# Side-chain swaps in a minibinder against a P-II nitrogen regulator

Target, a cyanobacterial P-II family nitrogen regulator: MKKIEAIVLEEQVDAIKQSLEAAGYVGMTVFPVKGRGSEGGIDLRWRATTYTVDFLPKVLVMIVVNEDVLNHVISLIVRSCQAPEFDPDPDHRSEHAQSWGKIFVSPVEQAISIRTALQRR

Starting minibinder, 90 residues: MSFLEQILEVFGDNAEVKQYRSSMVIKFPDGIRVKLYLLEEDEDDPEKNLYLLMVSRIRNGEIAKARSYFFKGDGIPLDILREALRYVRQ

Co-folded model of the target and the binder:
């Protein structure tokens, strides 16, 4: 099994949830997070000055899936994430495409349902 | 007056509003969108909270215009709201 950890904007969670549910995937956990991306922040223009914003409100979406559906679930998450609505300057837009989110995939050795474990089957 | 009420008073009340934990997204007619983000929260004094107000106009599924404003406190400066509306309607 694989664990998917997607760091996305708060506003993107609804689209992710709807897309996964429509495809029959459930069991999503959402955590509020703060973090600076390794690709830097998002450049914004205000009064002819450019500012870098490192810490837009983000969430971590955690999903554990079987390997055979991993790529499908990843594709649904990616399609559900829209670009932030920032200055259309091509230099700013192209540089910050990577700041829109990130997905981490890691192995999961066991996922144990507490209810099933208490029932001993 | 809440942030939402301040925005609606200036931009109009024909809006689709989605409120999140630390952000708000408001969609208006003609592809106008307003987003409000809490960037920094002061645990002791909400008048020190830092916010980002973003206004944009979407045309043909793409961002045609976008501008951002920073402010601190528990109210959006009216001059920011009026400038934002003027900008997106040009």
């Amino acid at each position: 099994m694989k664990k998917i950890e997607a760091i996305v904007l708060e506003e993107q969670v609804d689209a992710i949830k709807q897309s996964l549910e429509a495809a029959g995937y459930v069991g999503m956990t959402v955590f509020p997070v703060k973090g600076r991306g390794s690709e830097g922040g998002i450049d914004l223009r205000w009064r002819a000055t450019t500012y870098t914003v490192d810490f837009l409100p983000k969430v971590l979406v955690m999903i554990v899936v079987n390997e055979d559906v991993l790529n499908h679930v990843i594709s649904l998450i990616v399609r559900s994430c829209q670009a932030p609505e920032f200055d259309p300057d091509p230099d700013h837009r192209s540089e910050h495409a990577q700041s829109w989110g990130k997905i981490f995939v890691s192995p999961v050795e066991q996922a144990i349902s507490i209810r099933t474990a208490l029932q001993r089957r | 007056m809440s942030f939402l009420e301040q925005i609606l008073e200036v931009f109009g009340d024909n809006a689709e509003v989605k409120q999140y934990r630390s952000s708000m997204v408001i969609k208006f007619p003609d592809g106008i969108r307003v987003k409000l983000y809490l960037l920094e929260e002061d645990e002791d004094d909400p008048e020190k909270n830092l916010y980002l107000l973003m206004v944009s106009r979407i045309r043909n599924g793409e961002i045609a215009k976008a501008r951002s404003y920073f402010f601190k406190g528990d109210g959006i400066p009216l001059d920011i709201l009026r400038e934002a509306l003027r900008y997106v309607r040009q």

In the starting model, the binder's sheet lay across a mixed surface. The target offered acidic Glu10, Glu11 and Asp14 on a helix, a loop bearing Glu85 and Phe86, and hydrophobic strand residues including Pro32, Leu44, Trp46, Tyr51 and Pro57. Every binding verdict here came from evaluating a predicted interface, so neither structures nor outcomes were measured.

## Trial 1: Arg21Phe and Ser22Ala

With Arg21Phe and Ser22Ala, predicted binding improved. In this binder loop, Arg21 had rested against target Pro32. Phe21 also reached target Val30 and Val59, and its backbone hydrogen-bonded to Glu10. Ala22 kept serine's contacts with target Glu10 and Pro57. An aromatic ring plausibly suited the nonpolar patch, though the pose also shifted and neither swap was tested alone. Both entered the current lead.

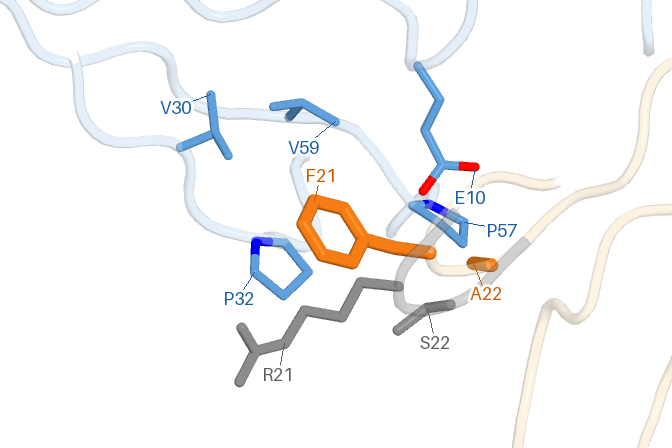
Arg21Phe and Ser22Ala near target Glu10, Val30, Pro32, Pro57 and Val59, with old side chains gray, new ones orange and target residues blue. Dashes in these pictures mark polar contacts in a single prediction; the text counts only contacts that most of the models share.

## Trial 2: Leu39Met and Ile63Arg

The binder with Leu39Met and Ile63Arg was predicted to bind less avidly than the current lead. On strand 3, Met39 touched target Leu56 but gave up leucine's contact with Pro57 and backbone hydrogen bond to Lys34. On strand 5, Arg63 traded packing against target Glu85 and Phe86 for a salt bridge to Asp87, apparently insufficient compensation.

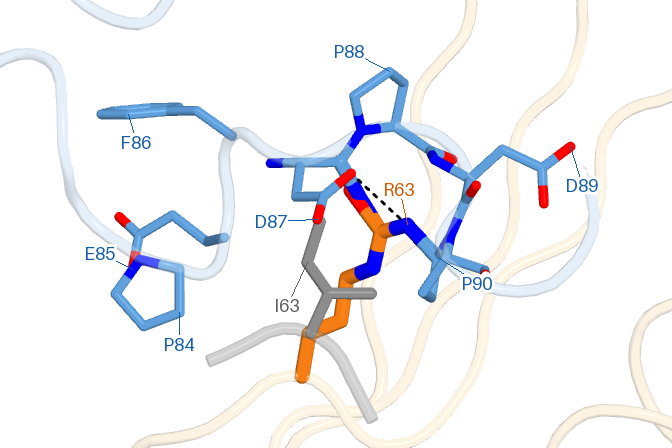
Ile63Arg beside the target loop from Pro84 to Pro90.

## Trial 3: Tyr37Phe, Ile63His and Tyr69Val

Tyr37Phe, Ile63His and Tyr69Val were expected to lower affinity sharply. Phe37 still lay against target Pro57 but, lacking a hydroxyl, lost the hydrogen bond to its backbone. His63 let go of target Glu85 and Phe86, and the smaller Val69 no longer reached Trp46. Losses at separate patches probably added up.

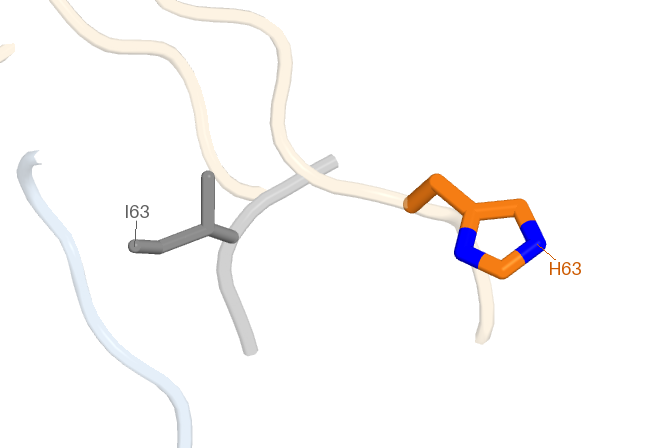
Ile63His, with the old binder laid onto the new pose and no target residue close enough to draw.

## Trial 4: Phe21Arg and Lys35Arg

Modeling suggested that, upon Phe21Arg and Lys35Arg, the binder lost much affinity. Arg21 formed a salt bridge with target Glu10 but abandoned Val30 and Val59. On strand 3, Arg35 preserved lysine's bridge to target Glu11 but left Phe86, and the pose shifted. Charge pairing seemed a poor substitute for nonpolar packing.

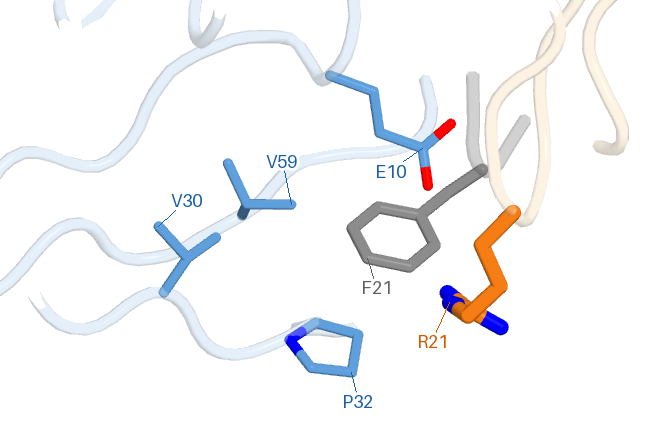
Phe21Arg near target Glu10, Val30, Pro32 and Val59.

## Trial 5: Phe21Arg and Met54Gln

With Phe21Arg and Met54Gln, predicted recognition deteriorated badly. The complex could not be placed reliably, leaving the new contacts unknown. Both swaps put polar groups where hydrophobic ones had served, including strand 4's Met54 against target Phe86 and Pro88.

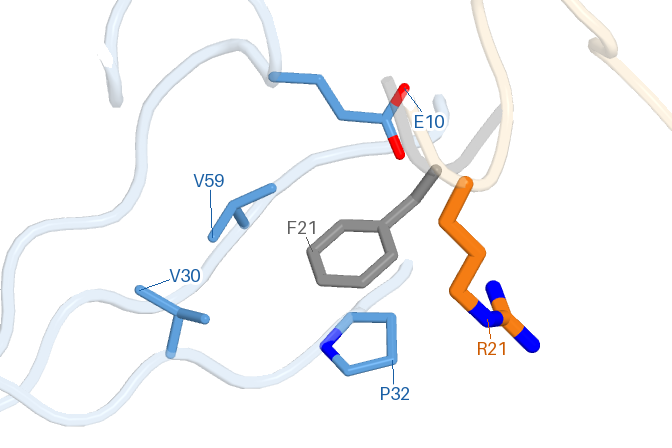
Phe21Arg with target Glu10, Val30, Pro32 and Val59.

## Trial 6: Phe70Leu and Glu83Leu

When it came to Phe70Leu and Glu83Leu, modeled binding got better. On strand 5, Leu70 kept target Leu44 and Tyr51 while shedding phenylalanine's contacts with Arg45, Trp46 and Thr49. On helix 2, Leu83 lost glutamate's contact with target Trp46. These losses hardly explain a gain, but elsewhere binder Ala66 reached target Pro90 and binder Arg67 paired with target Asp91. Both swaps were carried forward.

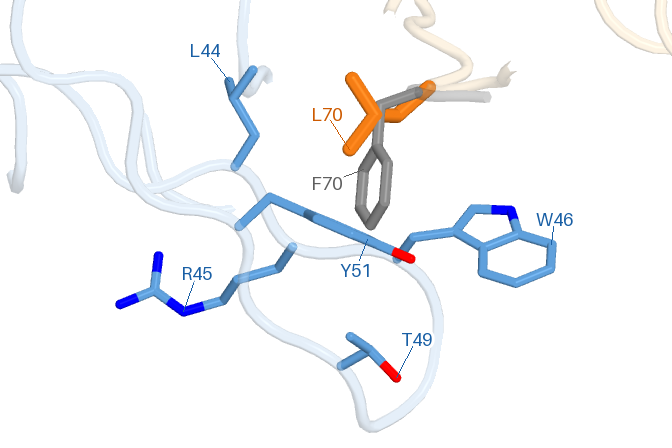
Phe70Leu among target Leu44, Arg45, Trp46, Thr49 and Tyr51.

## Trial 7: Ile58Val and Ser68Thr

The binder with Ile58Val and Ser68Thr was predicted to bind about as avidly as the current lead. On strand 4, Val58 retained isoleucine's contact with target Glu85. On strand 5, Ser68 had hydrogen-bonded to the target backbone at Pro88. Thr68 bonded at Asp87 instead and nestled against Leu44, Pro88 and Pro90. Hydrogen bonds lost by binder Tyr20 and Tyr37 may have offset this, and neither swap was kept.

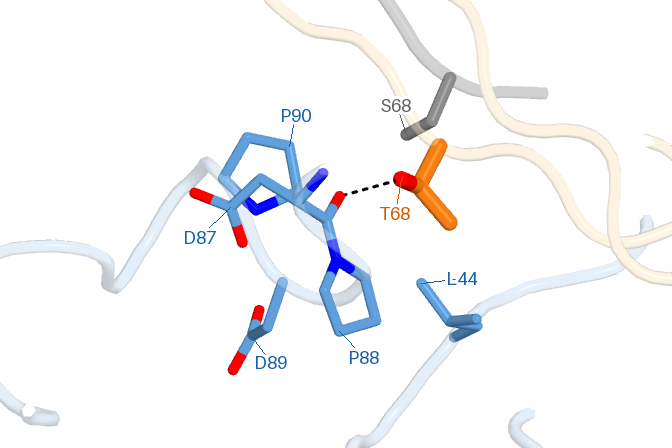
Ser68Thr near target Leu44, Asp87, Pro88 and Pro90.

## Trial 8: Val34Ile, Ile63Val and Ser68Thr

Val34Ile, Ile63Val and Ser68Thr were expected to lower affinity. On strand 3, Val34 had only grazed target Phe86, and Ile34 made no lasting contact. In a shifted pose, Val63 moved from target Glu85 and Phe86 to Asp87 and Pro88, while Thr68 met Ile42 and Leu44 without a hydrogen bond. Binder Phe21 also lost target Val30, suggesting a poorer overall fit.

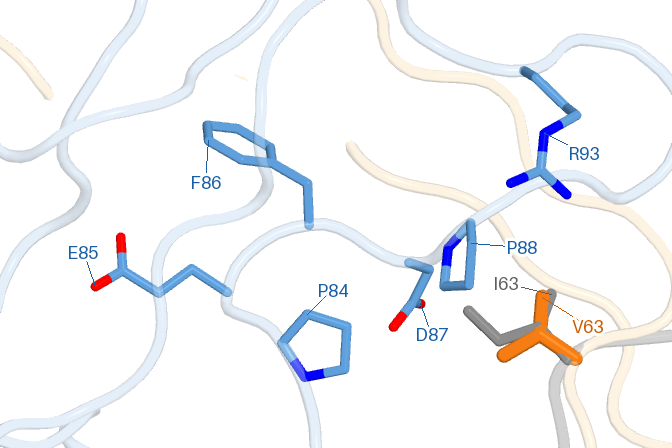
Ile63Val beside target Glu85, Phe86, Asp87 and Pro88.

## Trial 9: Leu8Lys and Ile58Val

Modeling suggested that, upon Leu8Lys and Ile58Val, the binder retained its affinity. Position 8, on helix 1, engaged the target with neither side chain, and Val58 again preserved the contact with target Glu85. Isoleucine's extra carbon seemed dispensable. The current lead stood.

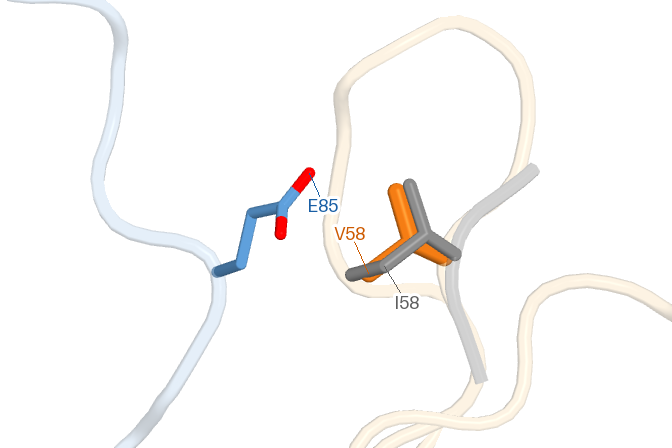
Ile58Val beside target Glu85.

## Trial 10: Val34Ile and Ser68Thr

With Val34Ile and Ser68Thr, predicted recognition deteriorated sharply. Ile34 again lacked a stable contact. Thr68 touched only target Leu44, forfeiting serine's hydrogen bond, and binder Arg67 lost target Asp91. Since Thr68 had been tolerated in trial 7, suspicion fell on Ile34, whose bulk may have disturbed how the sheet sat.

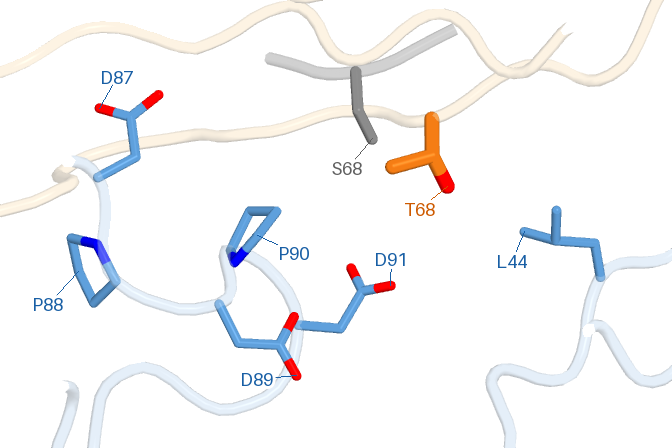
Ser68Thr near target Leu44 and the loop from Asp87 to Asp91.

## Trial 11: Val34Leu, Ile58Asn and Ser68Asn

As for Val34Leu, Ile58Asn and Ser68Asn, modeled binding got worse. Leu34, like valine, merely brushed target Phe86. Asn58 added a hydrogen bond to the target backbone at Glu85, and Asn68 bonded at both Asp87 and Pro88. Binder Tyr20 and Tyr37 lost theirs, however, and burying amides carries a desolvation cost that may have gone unpaid.

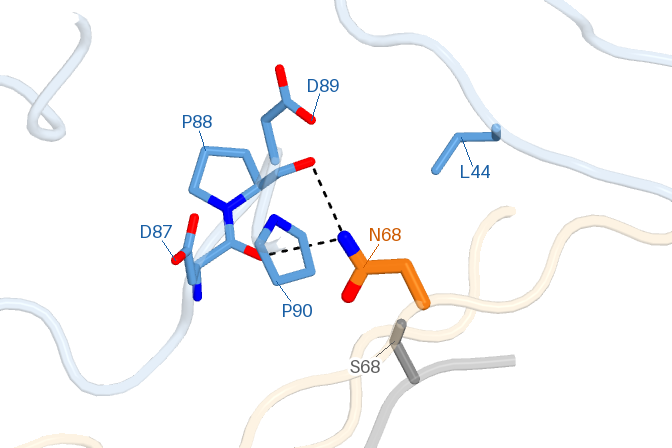
Ser68Asn near target Leu44, Asp87, Pro88 and Pro90.

## Trial 12: Arg33Tyr, Leu52Tyr and Met54Ile

The binder with Arg33Tyr, Leu52Tyr and Met54Ile was predicted to bind less avidly than the current lead. On strand 3, Tyr33 lost arginine's salt bridge to target Glu85 and its contact with Phe86. On strand 4, Tyr52 kept target Leu44, added Leu56 and hydrogen-bonded to Pro88's backbone, while Ile54 exchanged Phe86 for Pro90. The pose shifted, and uncovering target Phe86 was a likely cost.

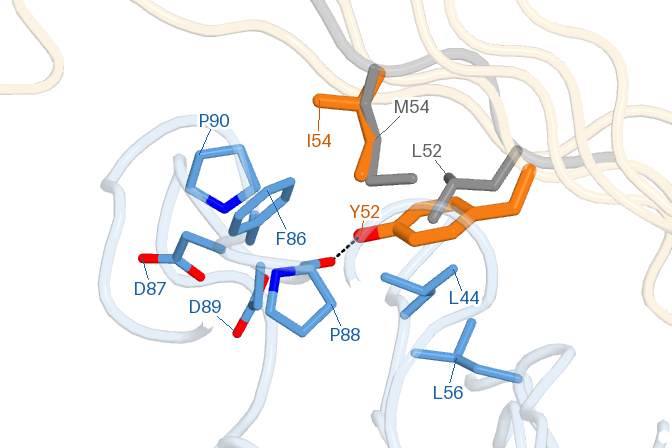
Leu52Tyr and Met54Ile near target Leu44, Leu56, Phe86, Pro88 and Pro90.

## Trial 13: Glu40Lys, Ile63Thr and Leu70Phe

Glu40Lys, Ile63Thr and Leu70Phe were expected to lower affinity greatly. No trustworthy binding mode emerged, so the cause was uncertain. The swaps reversed a strand 3 charge at the edge of target Val53, put a hydroxyl where isoleucine had covered target Glu85 and Phe86, and restored a ring that earlier designs had accommodated.

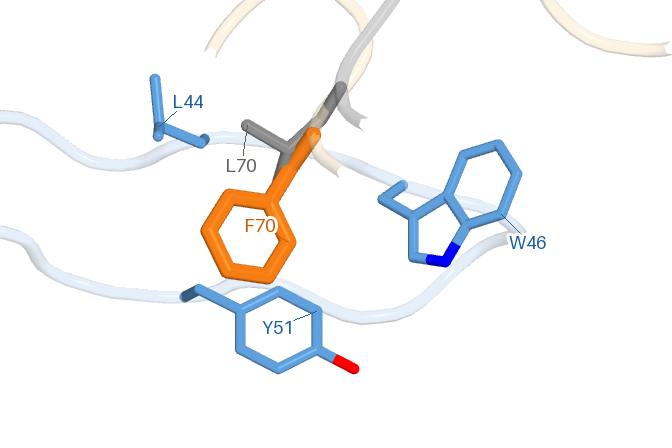
Leu70Phe with target Leu44, Trp46 and Tyr51.

## Trial 14: Lys18Asn, Glu40Pro and Ser68Ala

Modeling suggested that, upon Lys18Asn, Glu40Pro and Ser68Ala, the binder lost much affinity, again without a dependable pose. Asn18, on strand 1, lacked the charge that had paired with target Asp14, and Ala68 lacked a hydroxyl for the target's Pro88 backbone. Pro40 may also have distorted its strand.

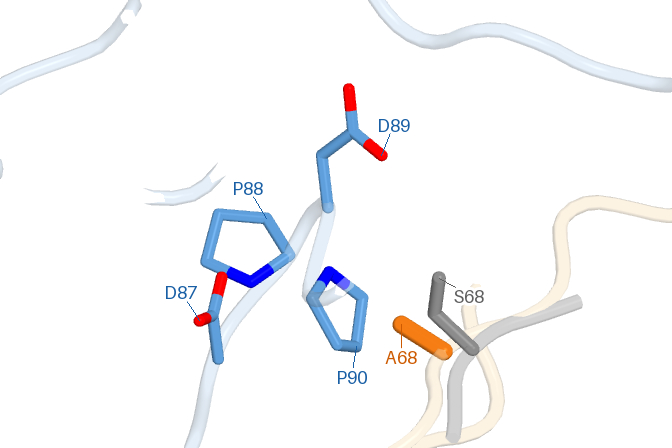
Ser68Ala near target Asp87 to Pro90, with the variant laid onto the earlier design's pose.

## Trial 15: Tyr37Ser, Ile63Val and Ser68Thr

With Tyr37Ser, Ile63Val and Ser68Thr, predicted recognition improved. Ser37 lost tyrosine's hydrogen bond and only skimmed target Pro57, but binder Leu39 now lay against Pro57 and Val53. Val63 kept target Glu85, though not Phe86. Thr68 packed against target Leu44 and Pro88 and bonded to Asp87's backbone, while binder Phe71 gained target Trp46.

This variant differed from trial 8 only in having Ser37 and keeping Val34. Removing the large ring may have let the sheet settle, although retaining valine could also have mattered. All three swaps joined the current lead.

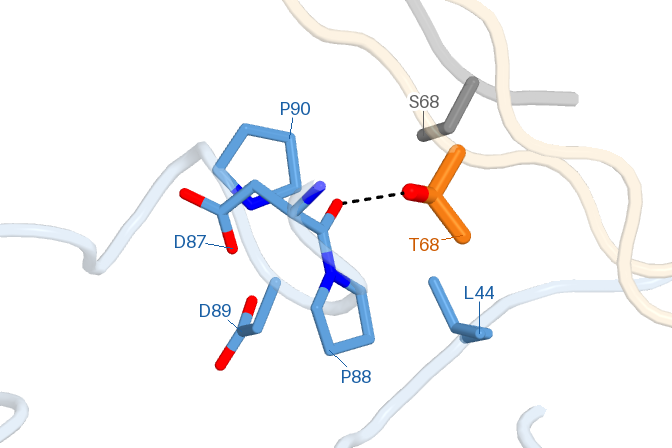
Ser68Thr beside target Leu44, Asp87, Pro88 and Pro90.

## Trial 16: Glu40Arg and Met54Leu

When it came to Glu40Arg and Met54Leu, modeled binding got far worse. Glu40 had faintly touched target Lys34, whereas Arg40 found no stable partner. Leu54 kept methionine's contacts with target Phe86 and Pro88, and binder Lys72 lost target Tyr51. Repulsion from target Lys34 was conceivable, but the contacts did not explain so large a drop.

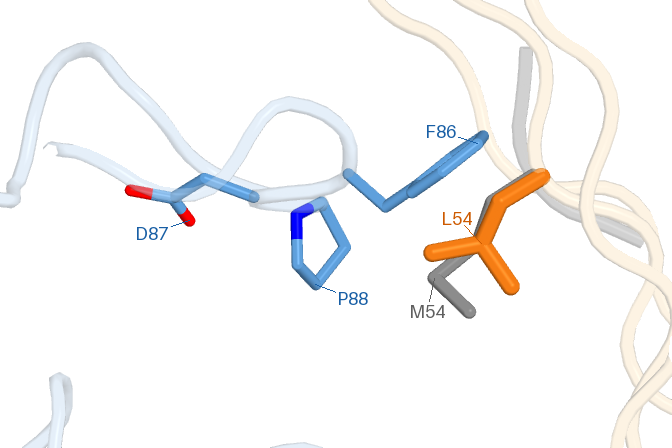
Met54Leu near target Phe86, Asp87 and Pro88.

## The resulting design

The best design came from trial 15, carrying Arg21Phe, Ser22Ala, Tyr37Ser, Ile63Val, Ser68Thr, Phe70Leu and Glu83Leu. Its interface was modeled confidently, and its predicted binding was far better than the starting design's.

Final sequence: MSFLEQILEVFGDNAEVKQYFASMVIKFPDGIRVKLSLLEEDEDDPEKNLYLLMVSRIRNGEVAKARTYLFKGDGIPLDILRLALRYVRQ

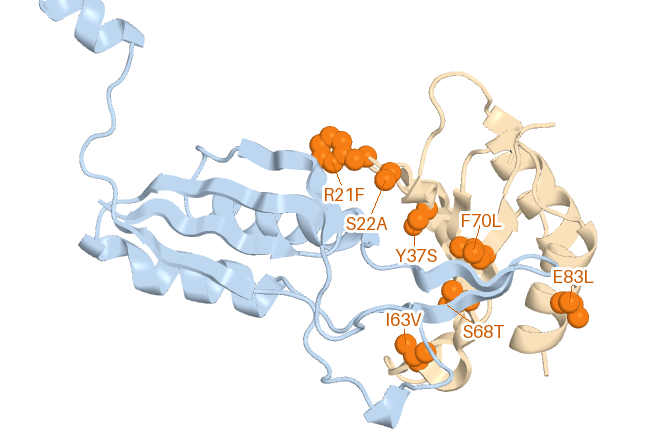
The final complex, with the target pale blue, the binder pale orange and side chains differing from the start as orange spheres.

## What this target wants

The predictions favored nonpolar coverage of the target's hydrophobic patches. Binder Phe21 covered target Val30, Pro32 and Val59; binder Leu39 met Val53 and Pro57; and binder Val25 and Met54 lay against Phe86. Binder Leu70 met target Leu44 and Tyr51, with binder Phe71, Lys72, Pro77 and Ile80 around Trp46.

Around these patches, the favored design paired binder Lys18, Lys35 and Arg33 with target Asp14, Glu11 and Glu85, respectively, and held target Glu10 through binder residues 21 to 23. Binder positions 58 and 63 suited branched aliphatic side chains. Small Ser37 and hydroxyl-bearing Thr68 were favored in combination with Val63, though Thr68 was no guarantee of a gain.

The predictions argued against arginine at binder position 21, polar or charged residues at 63, enlarging Val34, and replacing Glu40 or Met54. Because swaps always came in groups, these warnings describe recurring associations and do not establish individual causes.